# Mutating an antibody Fv against an ArsR family transcriptional regulator

Target, an ArsR family transcriptional regulator: MSESVYKALADATRRRILKLLGERPMTAGEIAEKFSLAKSTLSGHFMVLKNADLIQEERRGATIVYSLNLSVVDETMAALMDLFKVGKSSSMEEPELS

Starting Fv, numbered sequentially along each chain: VH: QVQLQESGPGLVKPSETLSLTCTVSGFSVSDYLWHWVRQAPGKGLEWLGVILEGFLRSYNTPFTSRLTISVDTSKNQFSLKLSSVTAADTAVYYCARLSLSQRNHWGQGTLVTVSS VL: EIVLTQSPDFQSVTPKEKVTITCRASQSVRNSLHWYQQKPDQSPKLLIKHGSTLESGIPSRFSGSGSGTDFTLTINSLEAEDAATYYCQQSYNSVVTFGQGTKLEIK

Structure prediction before any mutation:
């Protein structure tokens, strides 16, 4: 897990954006309606989330929506569980080296 | 070792609801992303959806109105319900853990036939 | 929706030959593209993850390359047991898609 993912998760607004996107993909406008924040403030949060690859843009005709990156969500969950020894890490298979 | 096993009726009548359960052993169903994938006879793989209990539920676009995926933590299971089925829903149904940071695991698959 | 288009749909191949299968995404998926093998009457098996990373336990004759929109699976010296259908799969957003599949037969 990259340092950019840790940075992205350190902010409460960004964590709430991720929870909203867990329900469905949304436009920046739809997300802004859920917060009392200016769109320019949210733009900074989206940049941090995109730099971490936690969210991706998807075109739906002329509209752009944000969605979660399932690959990064999976990797992030596994890394955090390993860091905190949550679950039985002894039941995880290690990749073969070489 | 993680194992996944599909269970449910192999025959479902048109217009009814297809209901399948995946039993997970060797790992907690609450801890990762769990997927349903199907394959009509002689056809390719079709992803249906994914669940991460408490956080994420995502369905393939054609199925958003008919598909429900859920988790039963007490039984360590996750389930699929597909409503209003037709013959086009006849397929082998797989449950899977499509993890890229851990081992990828698939159930053996179960054939569901939609026929009157 | 991110559409994955594989080429070819079908290929009859000679053992020990090099085989190349391509997957093109309708938009960039960066390196969130993965390759699966499925033999008749079996569940799919992951071969390559993140475009080029060989899954543990997979023979080194399999390799993957590409990023963005164009990806290639290569089998450098085909063996008889490699007769199967191959799928690419993307996990770049919250909706997963598979390519339509490429069937390899030995002849």
């Amino acid at each position: 897990m990259s340092e950019s993912v840790y940075k992205a998760l350190a902010d409460a607004t960004r964590r709430r954006i991720l929870k909203l996107l867990g329900e469905r993909p949304m436009t920046a406008g739809e997300i802004a309606e859920k917060f009392s924040l200016a769109k320019s403030t949210l733009s900074g949060h989206f940049m941090v989330l995109k730099n971490a690859d936690l969210i991706q843009e998807e075109r739906r005709g002329a509209t752009i929506v944000y969605s979660l990156n399932l690959s990064v969500v999976d990797e992030t969950m596994a890394a955090l569980m390993d860091l905190f020894k949550v679950g039985k890490s002894s039941s995880m298979e290690e990749p073969e080296l070489s | 070792q993680v194992q996944l096993q599909e269970s449910g009726p192999g025959l479902v009548k048109p217009s009814e609801t297809l209901s399948l359960t995946c039993t997970v052993s060797g790992f907690s169903v609450s801890d990762y992303l769990w997927h349903w994938v199907r394959q009509a006879p002689g056809k390719g793989l079709e992803w249906l959806g994914v669940i991460l209990e408490g956080f994420l539920r995502s369905y393939n676009t054609p199925f958003t109105s008919r598909l429900t995926i859920s988790v039963d933590t007490s039984k360590n299971q996750f389930s699929l319900k597909l409503s209003s089925v037709t013959a086009a829903d006849t397929a082998v149904y797989y449950c899977a853990r499509l993890s890229l940071s851990q081992r990828n695991h698939w159930g053996q698959g179960t054939l569901v036939t939609v026929s009157s | 929706e991110i559409v994955l288009t594989q080429s070819p749909d079908f290929q009859s191949v000679t053992p020990k030959e090099k085989v190349t299968i391509t997957c093109r995404a309708s938009q960039s998926v960066r390196n969130s593209l993965h390759w699966y093998q499925q033999k008749p009457d079996q569940s799919p098996k992951l071969l390559i993850k993140h475009g080029s990373t060989l899954e543990s336990g997979i023979p080194s004759r399999f390799s993957g390359s590409g990023s963005g929109t164009d990806f290639t699976l290569t089998i450098n010296s085909l063996e008889a047991e490699d007769a199967a259908t191959y799928y690419c799969q993307q996990s770049y957003n919250s909706v997963v898609t598979f390519g339509q599949g490429t069937k390899l037969e030995i002849k």

All structures and binding effects described here come from computation, not from experiments.

## Heavy-chain Y32V, L52N, F55Y; light-chain S91T

Heavy-chain Tyr32 rests on target Ala78 and Met81, Leu52 on target Met77, and Phe55 on target Leu18, Lys19 and Leu68. Light-chain Ser91 hydrogen-bonds to target Ser71. The candidate is predicted to impair binding, so the starting design remains the current lead.

Thr91 keeps those bonds, but Val32 loses Ala78, Asn52 loses Met77, and Tyr55 only grazes the target. Reduced hydrophobic packing is the likely cost, though no single mutation can be blamed.

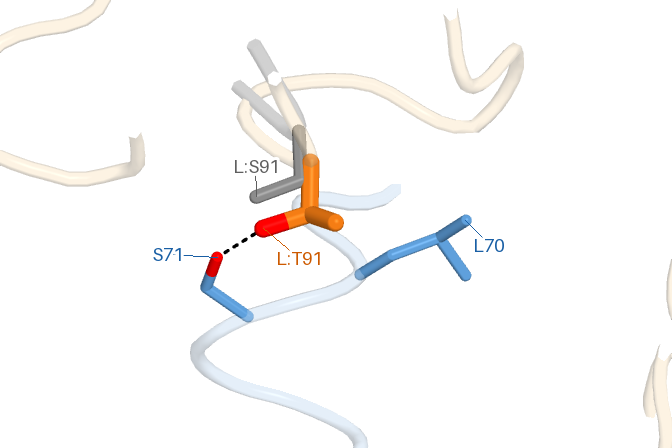
Light-chain S91T beside target Leu70 and Ser71, with the old side chain gray, the new one orange and target residues blue. Each close-up shows one of several predicted models, with close polar atoms joined by dashes; a bond that most other predictions lack is treated as absent in the text.

## Heavy-chain S101A; light-chain S91D

Heavy-chain Ser101 lies against target Glu75, and light-chain Ser91 bonds to target Ser71. The pair is predicted to improve binding and becomes the current lead.

Ala101 packs against target Asp74 and Glu75 and adds a backbone hydrogen bond to Asp74. Asp91 keeps the backbone pairing with Ser71, and light-chain Asn93 gains one with target Leu70. Both CDR3 loops may now sit more snugly.

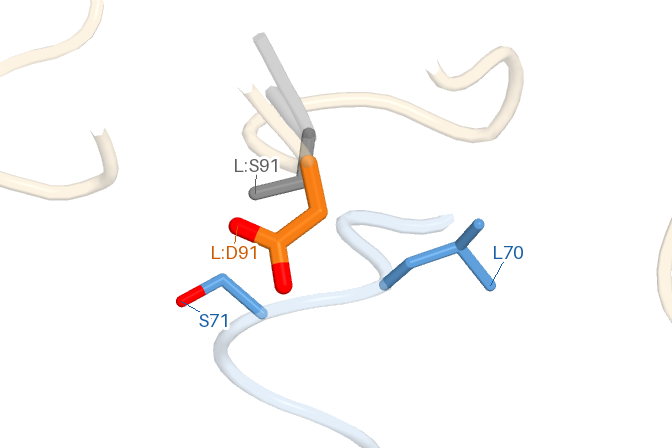
Light-chain S91D with target Leu70 and Ser71.

## Heavy-chain G26D, F55G, R103Y

Gly26 and Arg103 have no stable target contacts, while Phe55 in CDR-H2 covers target Leu18, Lys19 and Leu68. This candidate comes out behind in the prediction.

The Asp26 backbone bonds to target Ser89, but Gly55 and Tyr103 hold no contact. Removing the aromatic ring from a largely hydrophobic patch probably outweighs the new bond.

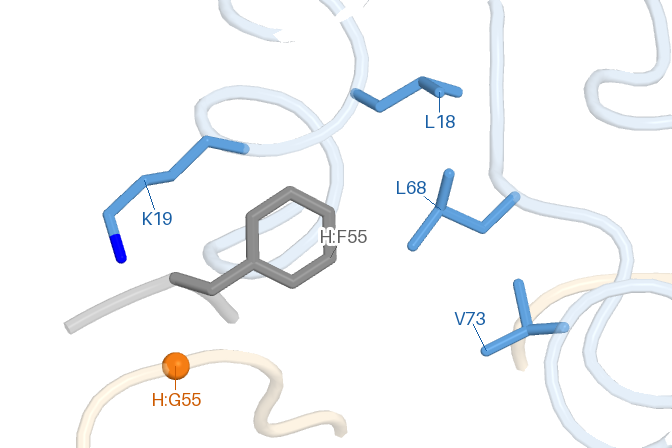
Heavy-chain F55G with target Leu18, Lys19, Leu68 and Val73.

## Heavy-chain R103K; light-chain N31T, D91N

Heavy-chain Arg103 and light-chain Asn31 lack lasting contacts, and light-chain Asp91 pairs with the backbone of target Ser71. Predicted binding is essentially unchanged, and the lead stays.

Asn91 holds Ser71 just as aspartate does, although some neighboring contacts lapse. The negative charge at this position appears dispensable.

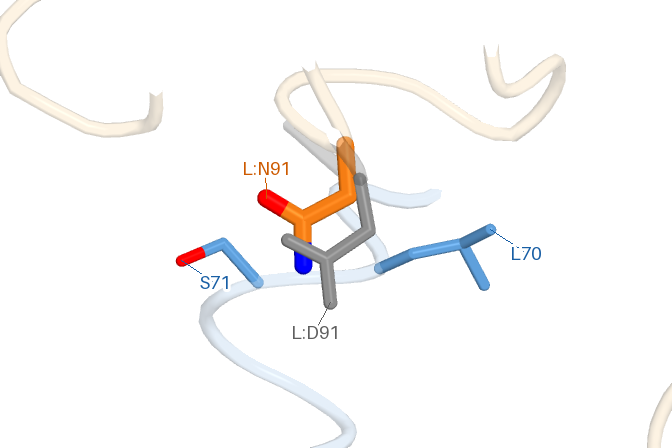
Light-chain D91N with target Leu70 and Ser71.

## Heavy-chain D31E, L33N; light-chain Y92W, S94K

Heavy-chain Asp31 and Leu33 touch target Met81 and Asp74, respectively. Light-chain Tyr92 contacts target Gln56 and Asn69, and Ser94 pairs with the backbone of target Leu68. The mutations are predicted to diminish binding sharply.

Lys94 adds bonds to the target backbone at Leu21 and Gly22, and Trp92 moves to target Asp53. However, Glu31 and Asn33 make only glancing contacts, and heavy-chain Ser99 and Ala101 lose their bonds to Asp74. Disruption around that aspartate may explain much of the loss.

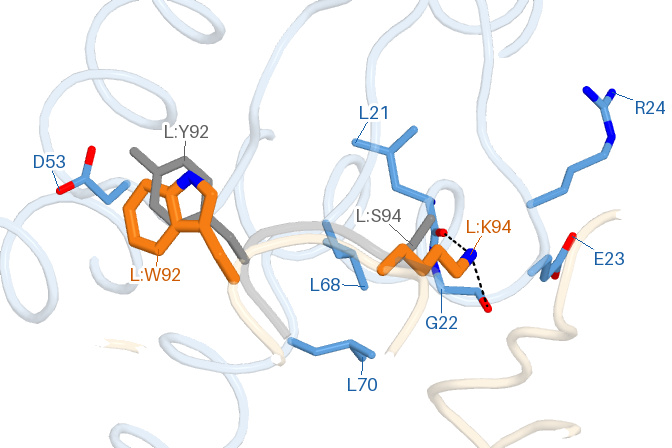
Light-chain S94K and Y92W with target residues including Leu21, Gly22, Asp53 and Leu68.

## Heavy-chain L100T, R103K; light-chain N93T

Heavy-chain Leu100 bonds through its backbone to target Asp74, while Arg103 has no regular partner. Light-chain Asn93 contacts target Gln56 and Leu70. The candidate comes out ahead in the prediction and is carried forward.

Thr100 keeps the backbone bond, Lys103 stays free, and Thr93 touches the target only lightly. Elsewhere, heavy-chain Phe27 reaches target Met81 and heavy-chain Tyr32 bonds to Asp74. The mutated residues' own contacts do not explain the gain, which may be indirect.

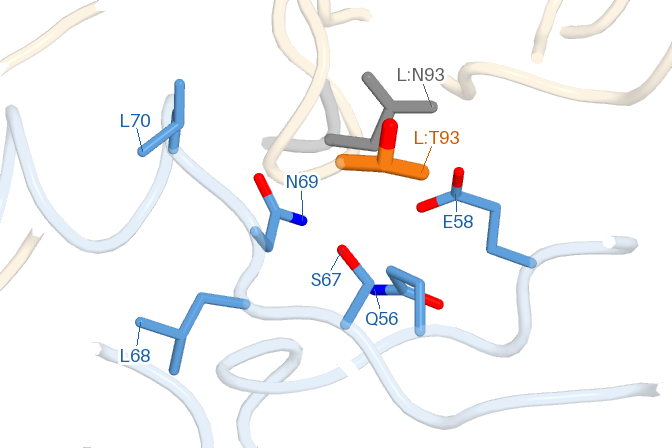
Light-chain N93T with target Gln56, Glu58 and Ser67 through Leu70.

## Heavy-chain Y32S, L56V, S58Q; light-chain V95T

Heavy-chain Tyr32 bonds to target Asp74 and lies on Met77 and Met81. Heavy-chain Leu56 touches target Gly22, Ser58 has no stable contact, and light-chain Val95 grazes target Glu58 and Arg60. Together the mutations are predicted to boost binding, giving a new lead.

Gln58 hydrogen-bonds to the target backbone at Leu21 and Gly22, and Thr95 to Arg60. The longer amide and the added hydroxyl plausibly reach partners that serine and valine could not engage. Heavy-chain Gly54 also gains a backbone bond to target Lys19. These gains seem to outweigh the lost tyrosine contacts and the looser fit of Val56.

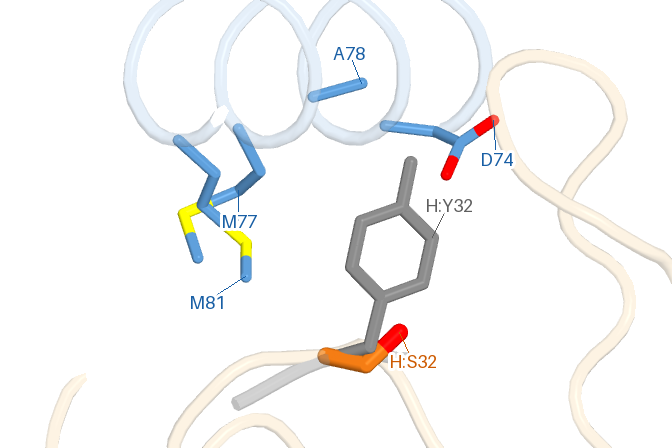
Heavy-chain Y32S with target Asp74, Met77, Ala78 and Met81.

## Heavy-chain V56I; light-chain R30E

Heavy-chain Val56 skims target Gly22, Leu68 and Leu70, and light-chain Arg30 forms a salt bridge with target Asp53. The prediction is about level with the current lead, which is kept.

Ile56 packs against Leu68, while Glu30 puts a like charge near Asp53. The effects could cancel, or both could be small.

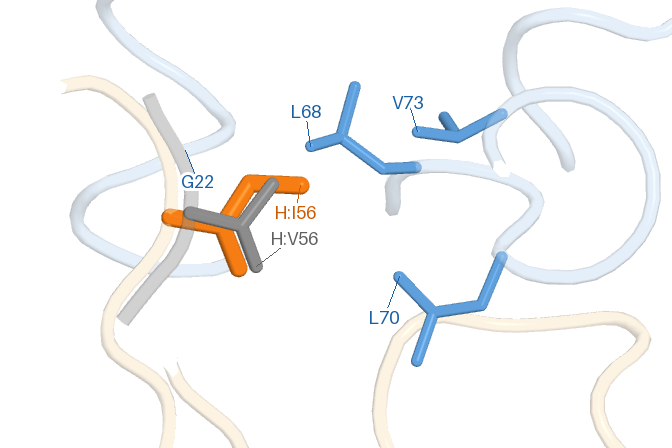
Heavy-chain V56I with target Gly22, Leu68, Leu70 and Val73.

## Heavy-chain E53P, V56I, N104S

Glu53 and Asn104 have no persistent target contacts, and Val56 has only faint ones. Predicted binding hardly moves, and the mutations are not adopted.

Ile56 again reaches target Leu68, while Pro53 and Ser104 stay unengaged. The extra methyl group seems to add little, which suggests that the salt bridge lost in the previous candidate is also minor.

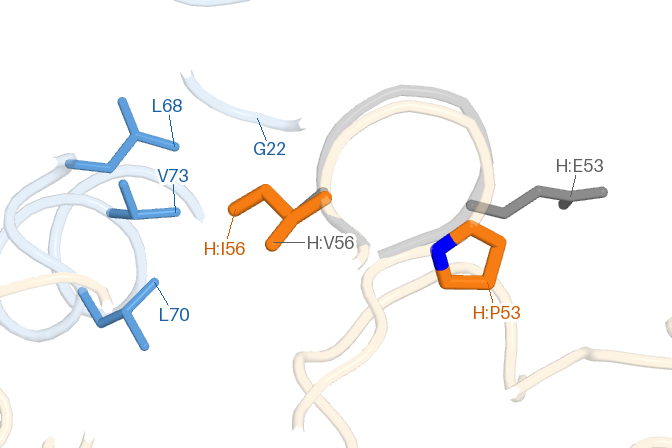
Heavy-chain V56I and E53P with target Gly22, Leu68, Leu70 and Val73.

## Heavy-chain L33R, V50I; light-chain S94R

Heavy-chain Leu33 sits against target Leu70, Val73 and Asp74, and Val50 brushes Leu70. Light-chain Ser94 bonds to target Ser67 and Leu68. This candidate comes out far behind in the prediction.

Arg33 forms a salt bridge with Asp74 and Ile50 changes little, but Arg94 leaves the Ser67–Leu68 strand for target Pro25, and the Fv shifts on the target. The arginines are probably too bulky for the original fit.

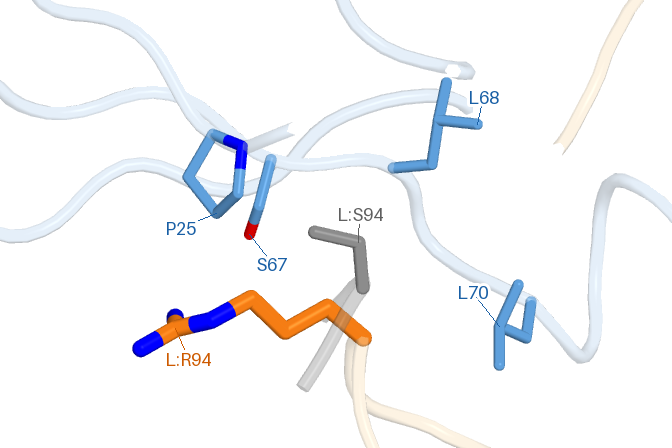
Light-chain S94R with target Pro25, Ser67, Leu68 and Leu70.

## Light-chain S32D, D91R

Ser32 hydrogen-bonds to target Ser71, and Asp91 pairs with the target backbone at Leu70 and Ser71. No clear change in binding is predicted, so the lead stands.

Asp32 and Arg91 preserve these bonds. Tolerance of a charge reversal fits the idea that position 91 works mainly through its backbone, though Asp32 may compensate.

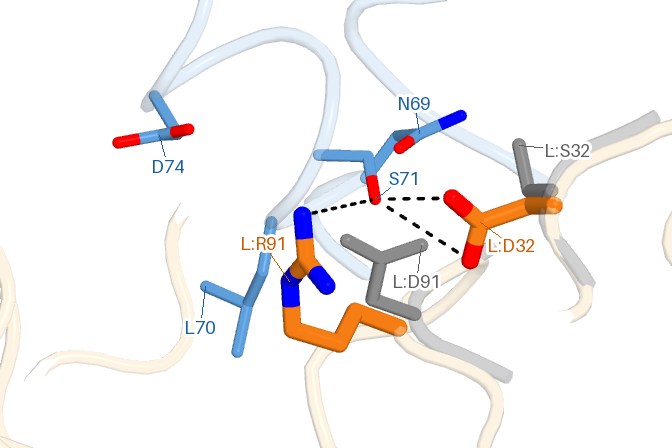
Light-chain D91R and S32D with target Asn69, Leu70, Ser71 and Asp74.

## Heavy-chain E53D, K103P; light-chain S32A, Y92F

Heavy-chain Glu53 and Lys103 have no consistent partners. Light-chain Ser32 and Tyr92 hydrogen-bond to target Ser71 and Gln56, respectively. The candidate roughly ties in the prediction and is set aside.

Both hydrogen bonds disappear with the hydroxyls, but Phe92 still lies against Gln56. Neither bond appears essential.

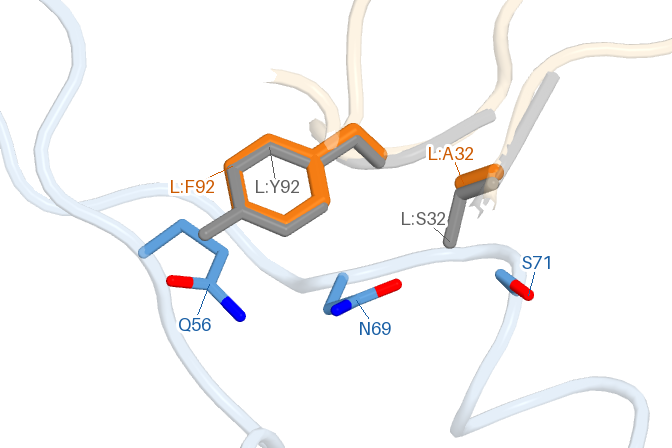
Light-chain Y92F and S32A with target Gln56, Asn69 and Ser71.

## Heavy-chain L52P; light-chain Y92F

Heavy-chain Leu52 contacts target Met77, and light-chain Tyr92 engages target Gln56. The pair is predicted to impair binding.

Pro52 loses Met77, and heavy-chain Leu33 and Phe55 pick it up while giving up some of their usual contacts. Since Y92F is tolerated in the preceding candidate, proline is the likelier cause, perhaps because it removes packing and constrains CDR-H2.

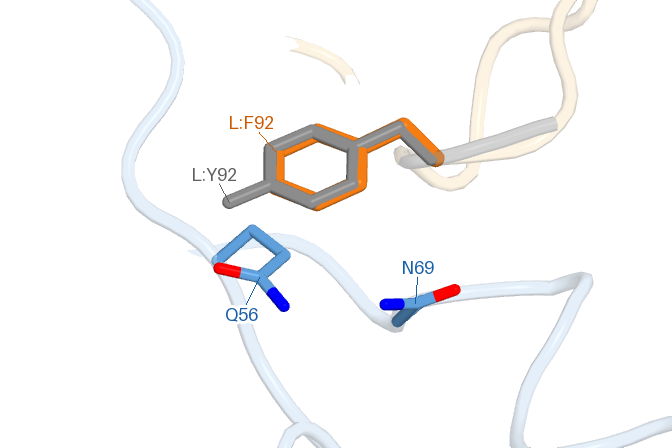
Light-chain Y92F with target Gln56 and Asn69.

## Heavy-chain T100N; light-chain Y92L, T93L

Heavy-chain Thr100 makes a backbone bond to target Asp74. Light-chain Tyr92 and Thr93 rest on target Gln56 and Glu58, respectively. In the prediction, this candidate falls behind the current lead.

Asn100 loses the bond, Leu92 makes only weak contacts, and Leu93 moves to Gln56. Light-chain Glu1 and Gln27 also lose bonds to target Glu58 and Glu57. Loosening at either CDR3 loop could be responsible.

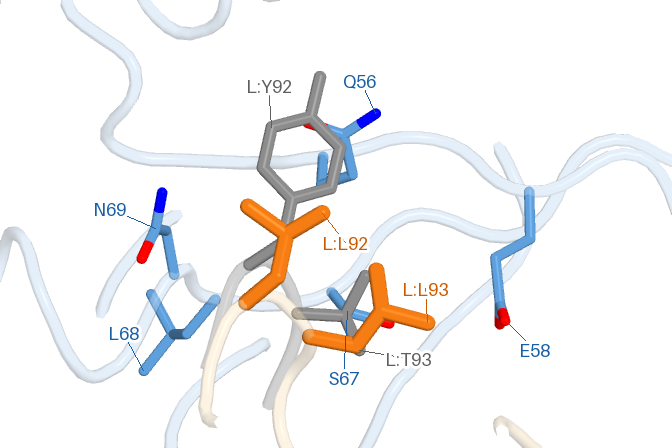
Light-chain T93L and Y92L with target Gln56, Glu58 and Ser67 through Asn69.

## Heavy-chain L33S, R57Q, Q58R

Leu33 covers target Leu70, Val73 and Asp74. Arg57 pairs with the backbone of target Gly22, and Gln58 bonds to target Leu21 and Gly22. These mutations are predicted to diminish binding.

Gln57 keeps its backbone pairing, but Arg58 trades hydrogen bonds for contact with target Arg24 and Pro25. Ser33 bonds to Asp74, while heavy-chain Ser99, Thr100 and Ala101 all stop doing so. The new polar contact probably cannot replace the lost packing and bonds.

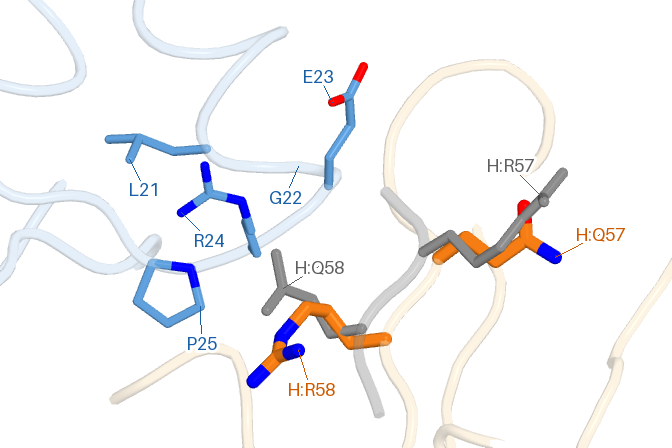
Heavy-chain Q58R and R57Q with target Leu21 through Pro25.

## Heavy-chain S99Q; light-chain Y92Q

Heavy-chain Ser99 hydrogen-bonds to target Asp74, and light-chain Tyr92 to target Gln56. Predicted binding stays much the same, and the lead is retained.

Gln99 exchanges its bond for packing on target Leu70 and Asp74. Gln92 still packs against Gln56 and bonds to target Asp53, Gln56 and Asn69. The extra bonds may merely offset the lost one or the cost of shedding water.

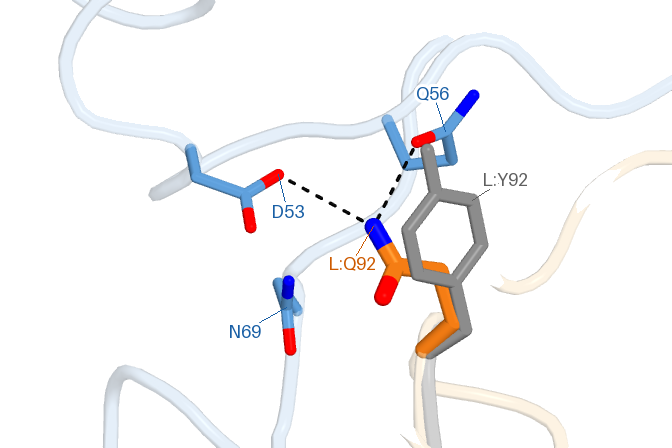
Light-chain Y92Q with target Asp53, Gln56 and Asn69.

## Heavy-chain A101S; light-chain D91R, S94T

Heavy-chain Ala101 contacts target Asp74 and Glu75. Light-chain Asp91 pairs with target Leu70 and Ser71, and Ser94 bonds to target Ser67 and Leu68. The combination comes out behind in the prediction.

Ser101 and neighboring Thr100 lose their backbone bonds to Asp74, and Thr94 loses the bonds to Ser67. Arg91 keeps its pairing with Ser71 only. Because D91R is tolerated in an earlier candidate, the other mutations are the stronger suspects.

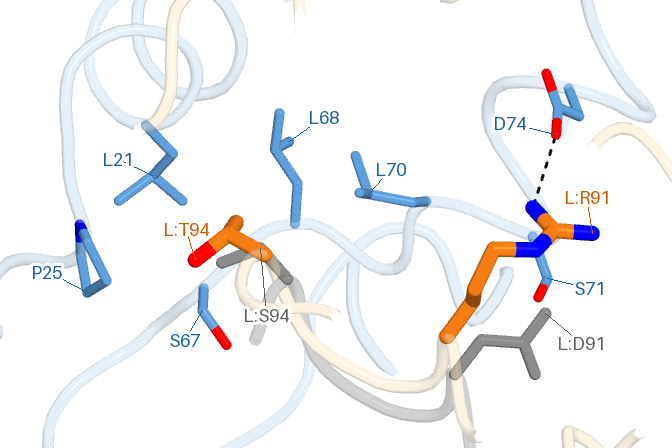
Light-chain S94T and D91R with target residues including Ser67, Leu68, Leu70 and Ser71.

## The final design and what the predictions favor

The best design carries heavy-chain Y32S, L56V, S58Q, L100T, S101A and R103K with light-chain S91D, N93T and V95T. It is predicted to bind far better than the starting Fv.

Final sequence: VH: QVQLQESGPGLVKPSETLSLTCTVSGFSVSDSLWHWVRQAPGKGLEWLGVILEGFVRQYNTPFTSRLTISVDTSKNQFSLKLSSVTAADTAVYYCARLSTAQKNHWGQGTLVTVSS VL: EIVLTQSPDFQSVTPKEKVTITCRASQSVRNSLHWYQQKPDQSPKLLIKHGSTLESGIPSRFSGSGSGTDFTLTINSLEAEDAATYYCQQDYTSTVTFGQGTKLEIK

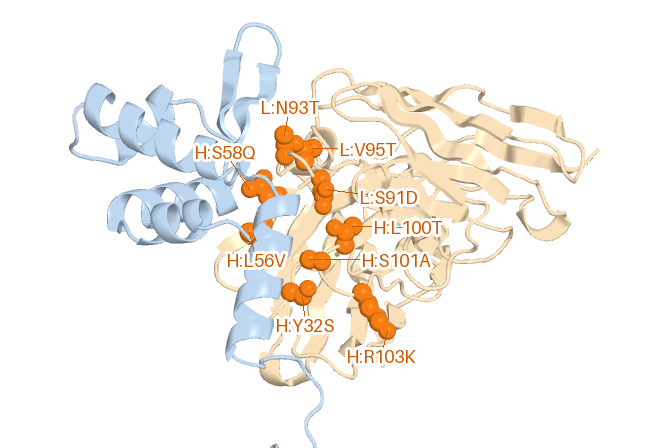
The final complex, with the target pale blue, the binder pale orange and side chains that differ from the start as orange spheres.

In the heavy chain, the predictions favor hydrophobic side chains at positions 33, 52 and 55: leucine on target Leu70 and Val73, leucine on target Met77, and phenylalanine on target Leu18, Lys19 and Leu68. They also favor glutamine at 58, which reaches the target backbone at Leu21 and Gly22, and a CDR-H3 whose Thr100 and Ala101 present their backbone to target Asp74.

In the light chain, they favor a CDR-L3 that pairs with the target backbone along Leu68 to Ser71, with a small serine at 94 and a hydroxyl at 95 for target Arg60. Position 91 accepts varied charges, and position 92 accepts tyrosine, phenylalanine or glutamine, all of which pack against target Gln56.

The predictions disfavor polar residues, glycine or proline in place of the heavy-chain hydrophobic contacts, larger side chains at light-chain 94, and new bonds gained at the expense of the CDR-H3 hold on target Asp74. Since every candidate combines mutations, these preferences for individual positions remain inferences.